# Side-chain swaps in a minibinder against the CheW-like domain-containing protein of Priestia megaterium

Target sequence: MMKILTFYINNKKYGVSIDNIITIEKNDRKITDIPKTNSIIRGVVNVRSRICPVIDLRMYLENEENELNEDKKLILFDINEKNGALLVDNTDNIMDVDTENIEEFESDRVKTKVVNQDNDVFVLIEINDFDDFLEH

Starting binder: SRRARIARIIARLLRDFERVMKRLLIKLAFIVMQAKQELRRQGSERARRAYRRTRRRALDVLDTVERRLGRHVRRERRALLAQ

In silico complex, binder last:
């Protein structure tokens, strides 16, 4: 059993393991734009006196610029003692996922995991995939 | 140095390729899983044939894009290394 936080991007359901999740915040803080970036990093926010890069999951998943508004959420996470935030459209639930209900889809270069449990279908986001974005 | 710059360009090229393939894989995975859910709901031979067709088509698209885009990426890498 894994505990998964579900959320939405463009009306598609995704999930992330709560193992590295600190908290969920409303996007009511001003995201400070970073000059010269047209990338997955939308900007930075200041949380508990630390500067946290904001990962634009819409850009990462769909190559589309995000529309910022107060209804969006920030999922704060910690990996390798570095903080970051996932920008998502909305959060849903924390649910227990049986690992038997996780399927892996794979090509030569990339893979993804999909949960198909009961009436839920969603793609798993691996937090460790963003480690490289946090080093800059 | 020139070599360091070329290495960075190549690394970015490969990361961009992987990102495109990841996005495609995710889209196809949603489509295949929707067909699988329909098969579970109906349980019919027609639904089973539809699922198999959808899965096969998704794999064919993935393979075709990976081969064609990958060929272009490898050619670009070789050209950069030849400088």
């Amino acid at each position: 059993m894994m505990k998964i936080l579900t959320f939405y991007i463009n009306n598609k359901k995704y999930g992330v393991s709560i193992d590295n999740i600190i908290t969920i915040e409303k996007n009511d803080r001003k995201i400070t734009d970073i000059p010269k970036t047209n990338s997955i990093i939308r900007g930075v926010v200041n949380v508990r006196s630390r500067i946290c890069p904001v990962i634009d999951l819409r850009m990462y998943l769909e190559n589309e610029e995000n529309e910022l508004n107060e209804d969006k959420k920030l999922i704060l996470f910690d990996i390798n003692e570095k903080n970051g935030a996932l920008l998502v459209d909305n959060t849903d639930n924390i649910m227990d996922v049986d690992t038997e209900n996780i399927e892996e889809f794979e090509s030569d270069r990339v893979k993804t995991k999909v949960v198909n449990q009961d009436n839920d279908v969603f793609v798993l986001i691996e937090i460790n995939d963003f480690d490289d974005f946090l080093e800059h | 140095s020139r070599r360091a710059r070329i290495a960075r360009i190549i690394a970015r090229l490969l990361r961009d390729f992987e990102r495109v393939m990841k996005r495609l894989l995710i889209k196809l995975a949603f489509i295949v899983m929707q067909a699988k859910q329909e098969l579970r709901r109906q349980g019919s031979e027609r639904a089973r044939r539809a699922y198999r067709r959808t899965r096969r088509r998704a794999l064919d698209v993935l393979d075709t894009v990976e081969r064609r885009l990958g060929r272009h990426v490898r050619r670009e890498r070789r050209a950069l290394l030849a400088q």

All structures and binding effects described here are computed predictions, not measurements.

## Step 1: V32→S + L62→I

The starting binder is the current lead. Its V32, on helix 1, rests against target F105, and its L62, on helix 2, against target S107. The V32→S + L62→I mutant should bind less avidly than the lead and is set aside.

Serine still meets F105, but isoleucine only grazes S107, and the hydrogen bond to target N116 passes from binder R40 to Q37. Poorer nonpolar cover for the F105 ring is a plausible cost, though either swap could be responsible.

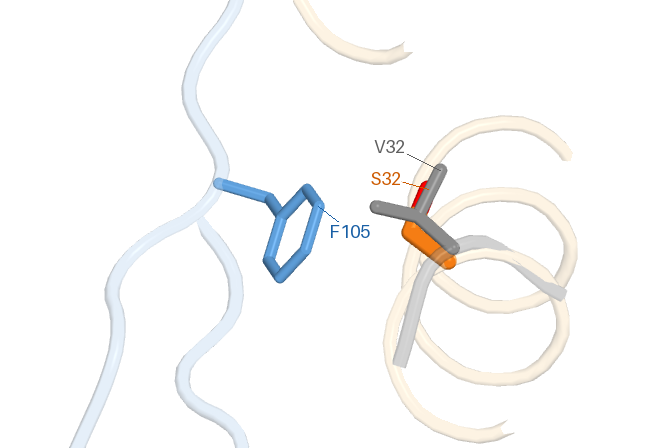
V32→S beside target F105, with the old side chain in gray, the new one in orange and the target in blue. Here and below, any dashes link polar atoms that lie close in one sampled model; the discussion ignores those that don't recur across predictions.

## Step 2: R23→K

Binder R23, on helix 1, hydrogen-bonds to the backbone of target M59 and Y60 and lies along L61, E62 and N63. The R23→K variant is predicted to bind less avidly than the current lead, so arginine stays.

Lysine touches L61 and bonds to N63 but loses the backbone bonds. Since the charge is unchanged, the site probably depends on the reach and multiple donors of arginine's guanidinium group.

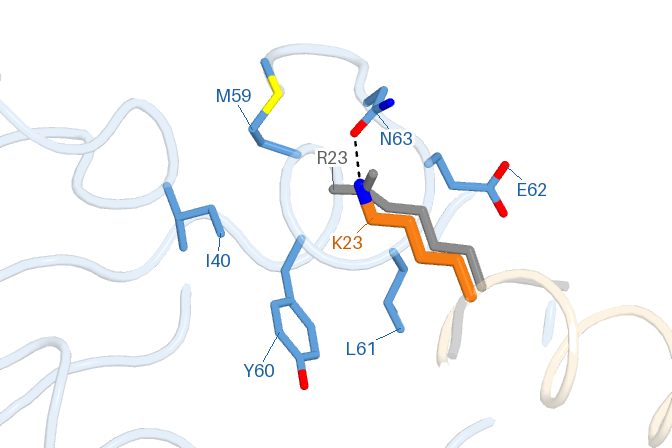
R23→K with target I40 and the stretch from M59 to N63.

## Step 3: L14→M + E18→I

On helix 1, L14 has no lasting contact with the target, while E18 forms a salt bridge with target R109. For predicted binding, L14→M + E18→I is about neutral, and the lead is unchanged.

Methionine brushes R109 and isoleucine packs against it. The salt bridge appears replaceable, perhaps because nonpolar contact with the arginine's long side chain compensates.

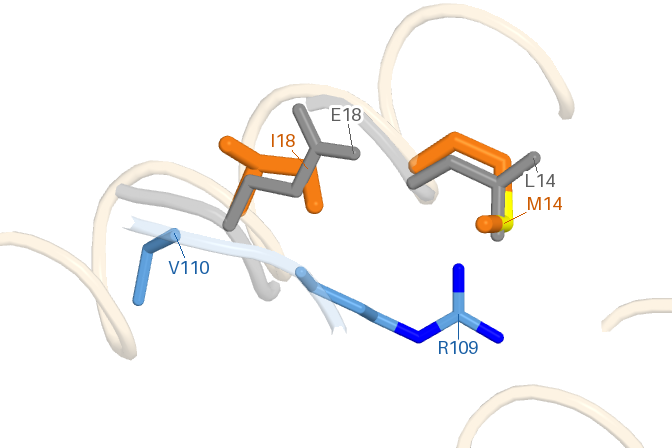
L14→M + E18→I near target R109 and V110.

## Step 4: E18→S + M21→W

Binder E18 pairs with target R109, and M21, a turn along the helix, sits against target V110. With E18→S + M21→W, the binder is expected to underperform the current lead by a wide margin, and both swaps are dropped.

No reliable bound arrangement emerges, so there are no new contacts to interpret. Tryptophan may be too bulky beside V110, but its effect cannot be separated from that of the serine.

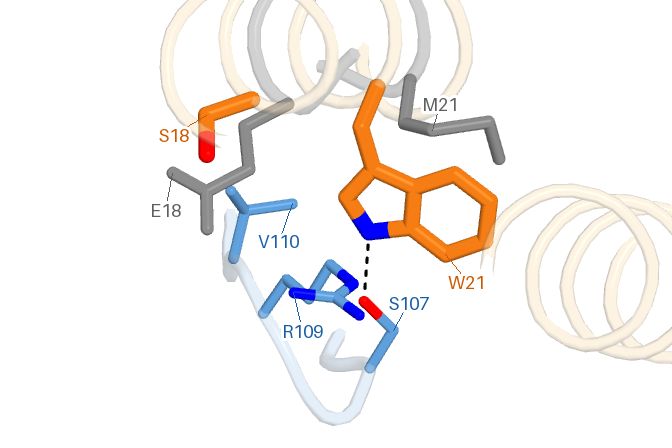
E18→S + M21→W with target S107, R109 and V110.

## Step 5: K22→A + L62→N

K22, on binder helix 1, leans on target V110 and hydrogen-bonds to the backbone of K111; binder L62 contacts target S107. The K22→A + L62→N variant should bind less tightly than the current lead and is not kept.

Alanine still touches V110 but cannot make the K111 bond, and binder I26 loses contact with target T112. Asparagine gains a hydrogen bond to S107, apparently too little to offset these losses.

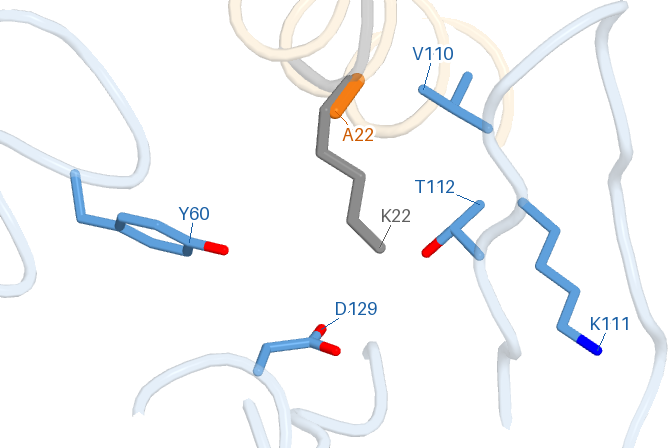
K22→A among target Y60, V110, K111, T112 and D129.

## Step 6: R23→L + R40→N

Binder R23 holds the backbone of target M59 and Y60, while R40, far along helix 1, hydrogen-bonds to target N116. With R23→L + R40→N introduced, predicted affinity falls, and the lead stands.

Leucine retains only the contact with target L61, and asparagine scarcely reaches N116. Binder R19 picks up the M59 backbone, while binder I26 parts from target T112. The lost arginine hydrogen bonds are a likely cause, with R19 an incomplete substitute.

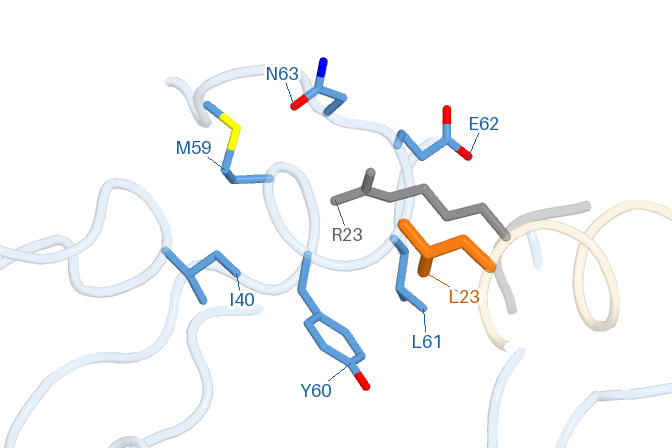
R23→L with target I40 and residues M59 to N63.

## Step 7: E18→Q + R23→L

In the current lead, E18 bridges to target R109 and R23 bonds to the backbone of target M59 and Y60. The E18→Q + R23→L mutant should bind far less avidly and is discarded.

Glutamine only skims target R109 and V110, and leucine again touches just L61. Binder R19 bonds to the M59 backbone, and binder K22 comes away from V110. Unlike the isoleucine of step 3, glutamine offers little packing in place of the salt bridge, which may compound the loss of R23.

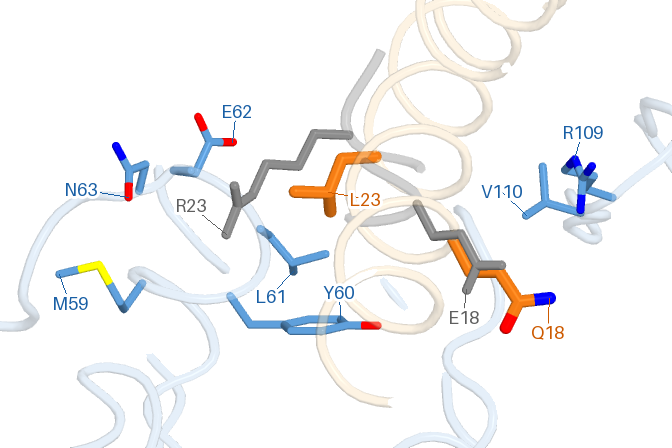
E18→Q + R23→L with target M59 to N63, R109 and V110.

## Step 8: F30→V

The ring of F30, on binder helix 1, lies against target K12, Y14 and V123. The F30→V variant is predicted to bind more avidly than the current lead and takes its place.

Valine itself makes only glancing contact with target V121 and V123. Nearby, the backbone of binder M33 gains a hydrogen bond to target N116 as binder R40 loses its own, and binder Q34 settles on V121. Removing the ring may let this part of the helix seat better.

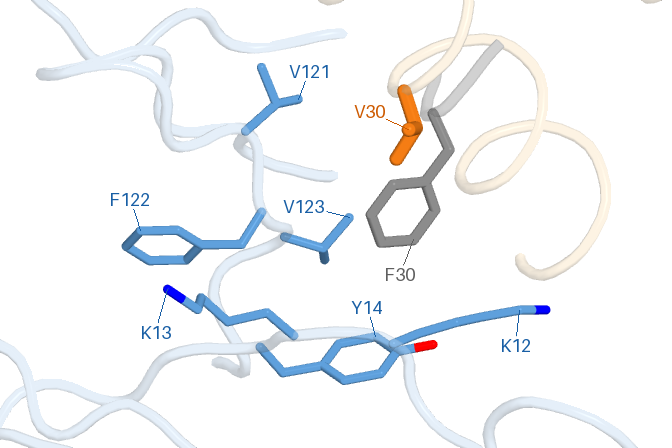
F30→V between target K12 to Y14 and V121 to V123.

## Step 9: L25→Q

L25, on binder helix 1, nestles among target F105, E106, V110, K111 and T112. For predicted binding, L25→Q is severely detrimental, and the lead keeps its leucine.

The variant cannot be placed on the target with confidence. A likely reason is that a polar amide must shed water to enter a site that leucine fills through nonpolar contact.

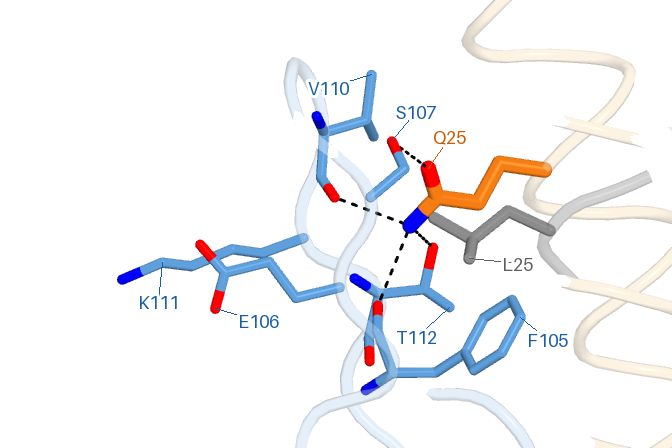
L25→Q amid target F105 to S107 and V110 to T112.

## Step 10: R23→K + A29→L

Binder R23 bonds to the backbone of target M59 and Y60, and the small A29 on the same helix faces target F105. With R23→K + A29→L, the binder is expected to fall far short of the current lead, so neither swap is kept.

No dependable complex is predicted. R23→K alone carries a smaller penalty in step 2, although on an earlier lead, which suggests that leucine adds to the damage by crowding F105.

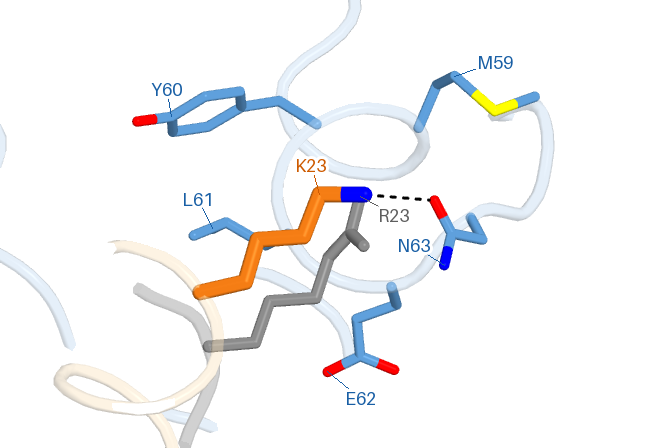
R23→K alongside target M59, Y60, L61, E62 and N63.

## Step 11: L25→F

Binder L25 occupies the site lined by target F105, E106 and V110 to T112. The L25→F variant should bind far less tightly than the current lead and is rejected.

Its bound position is uncertain. Phenylalanine is nonpolar but larger and flatter than leucine, so this result and step 9 together suggest that the site selects for shape as well as hydrophobicity.

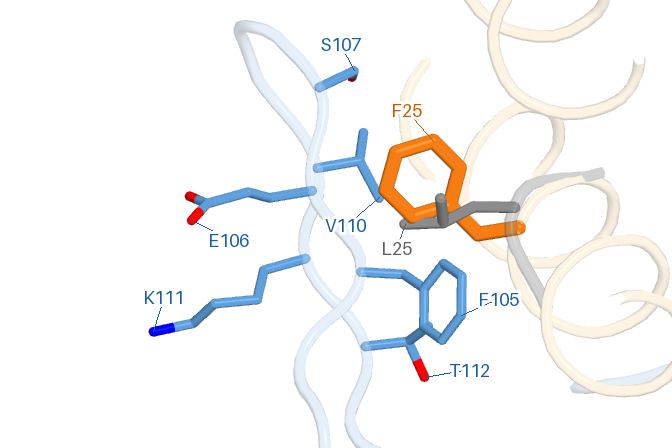
L25→F with target F105 to S107 and V110 to T112.

## Step 12: A29→G + V32→I

Binder A29 and V32, a helical turn apart, both touch target F105. With A29→G + V32→I introduced, predicted affinity rises, and the pair joins F30→V in the current lead.

Glycine makes only faint contact with target F105 and V114, while isoleucine rests on the F105 ring. Less bulk at 29 and more at 32 may cradle the ring better. That reading agrees with steps 1 and 10, but neither swap is tested alone.

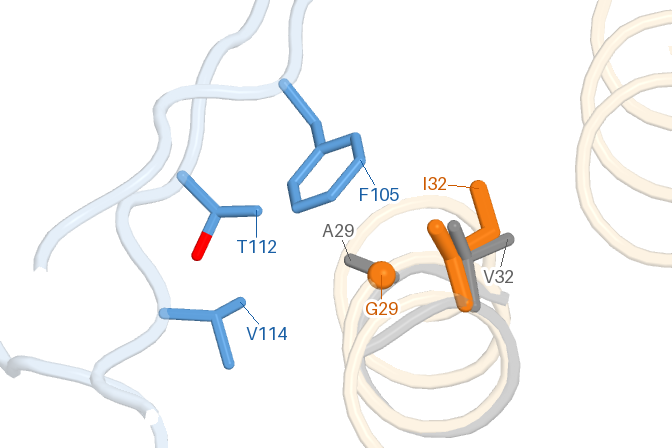
A29→G + V32→I near target F105, T112 and V114.

## Step 13: M33→L + Q37→L

On binder helix 1, M33 spans target E103, F105, V114 and N116, and its backbone bonds to N116. Binder Q37 bonds to the backbone of target N119 and touches V121. The M33→L + Q37→L mutant should bind far less avidly than the current lead and goes no further.

No trustworthy binding geometry results. Branched leucine may not fit where flexible methionine does, and at 37 it cannot supply glutamine's hydrogen bond; either could matter.

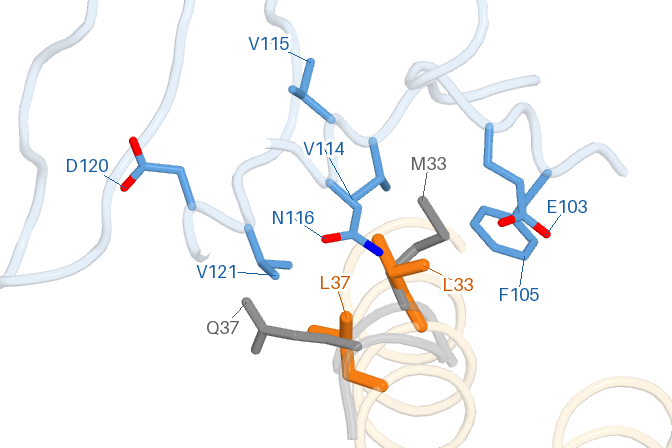
M33→L + Q37→L with target E103, F105, V114, N116 and V121.

## Step 14: R55→W

In the current lead, R55 reaches from helix 2 to form a salt bridge with target E103. The R55→W variant is predicted to bind less avidly, so arginine remains.

Tryptophan lies against target F105 instead, and binder Q37 loses touch with target V121. The aromatic contact seems a poor exchange for the charge pair.

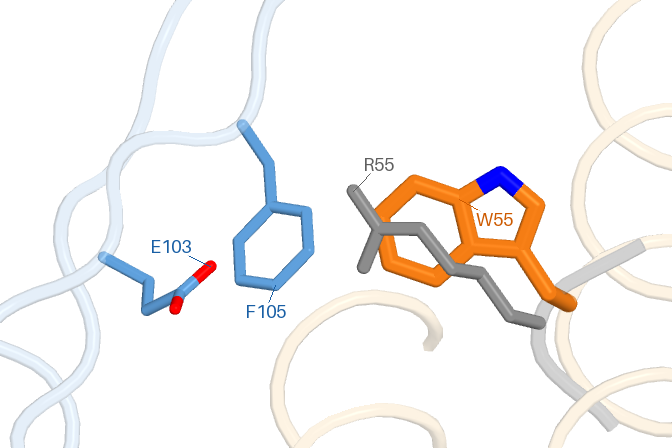
R55→W beside target E103 and F105.

## Step 15: K22→R + R55→Y

Binder K22 now forms a salt bridge with target D129, besides touching V110 and bonding to the K111 backbone. Binder R55 pairs with target E103. For predicted binding, K22→R + R55→Y is strongly detrimental, and the lead is retained.

The new arginine keeps V110 but bonds to target Y60 in place of K111 and D129, while tyrosine hardly meets target F105. Binder Q37 loses its hold on target N119 and V121, and binder R40 its bond to the target N116 backbone. Losing both charge pairs may shift the binder along the interface.

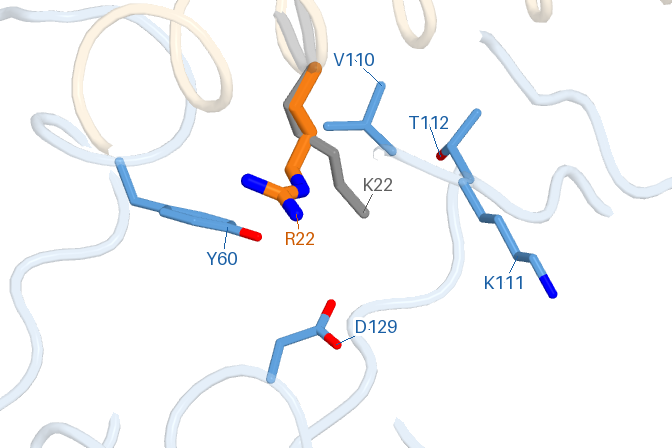
K22→R among target Y60, V110, K111, T112 and D129.

## Step 16: V30→N

Binder V30 sits just within reach of target V114, V121 and V123. With V30→N, the binder is expected to underperform the current lead greatly, and valine stays.

The prediction yields no convincing complex. Light contact evidently does not make a position tolerant: an amide facing these valines would probably lose water without finding good hydrogen-bond partners.

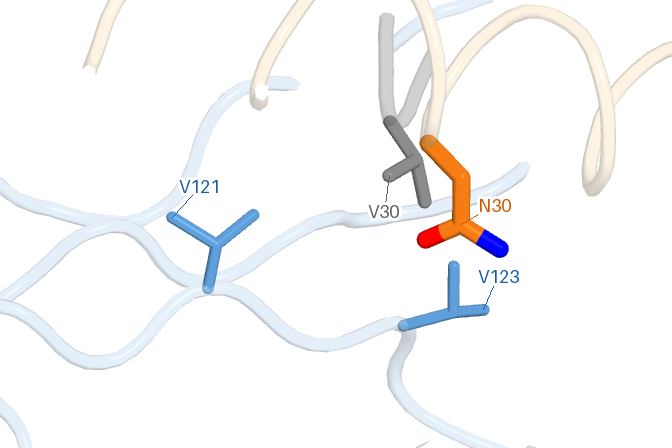
V30→N opposite target V121 and V123.

## Step 17: L14→Y + E18→D

Binder L14 makes no persistent contact, while E18 touches target R109 and V110 and forms a salt bridge with R109. The L14→Y + E18→D variant should bind more tightly than the current lead and replaces it.

Tyrosine lies against R109, and the shorter aspartate preserves both the salt bridge and the packing. An aromatic ring beside arginine could add a cation–π attraction, though the gain cannot be assigned to either swap alone.

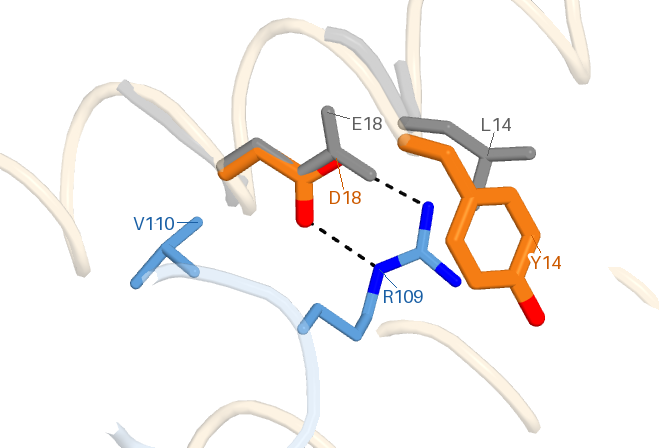
L14→Y + E18→D with target R109 and V110.

## F30→V + A29→G + V32→I + L14→Y + E18→D

The best design overall carries the swaps of steps 8, 12 and 17. It is predicted to bind far better than the starting binder, with a confidently modelled interface.

Final binder: SRRARIARIIARLYRDFDRVMKRLLIKLGVIIMQAKQELRRQGSERARRAYRRTRRRALDVLDTVERRLGRHVRRERRALLAQ

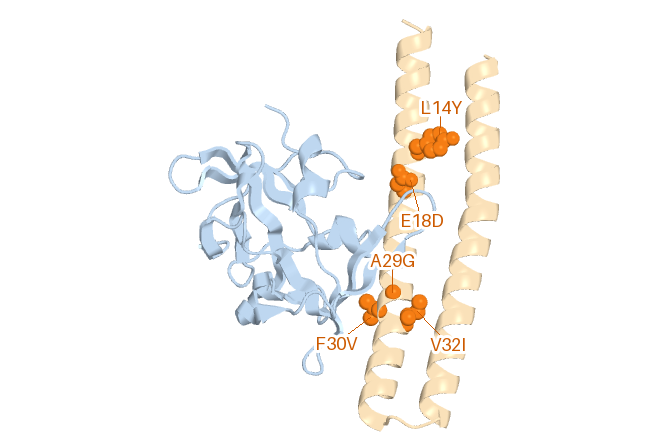
The whole final complex, with the target in pale blue, the binder in pale orange and side chains that differ from the start as orange spheres.

## What the target wants from a binder

The predictions favor a helix with a closely fitted nonpolar face against the target strands bearing F105, T112, V114, V121 and V123. On the binder, this means leucine at 25 and a small nonpolar residue such as valine at 30. Glycine at 29 with isoleucine at 32, and methionine at 33 with glutamine at 37, are supported as pairs.

Around that face, they favor specific polar partners: arginine at 23 for the backbone of target M59 and Y60, and arginine at 55 for target E103. Lysine at 22 appears to suit target K111 and D129, though it is only changed alongside other swaps. Target R109 is best served by tyrosine at 14 together with aspartate at 18, although a nonpolar pair can match the starting residues there.

The predictions disfavor polar amides or phenylalanine at binder positions 25 and 30, aromatic residues at 55, and even the conservative lysine at 23. On the weaker evidence of paired swaps, they also argue against added bulk at 21 or 29.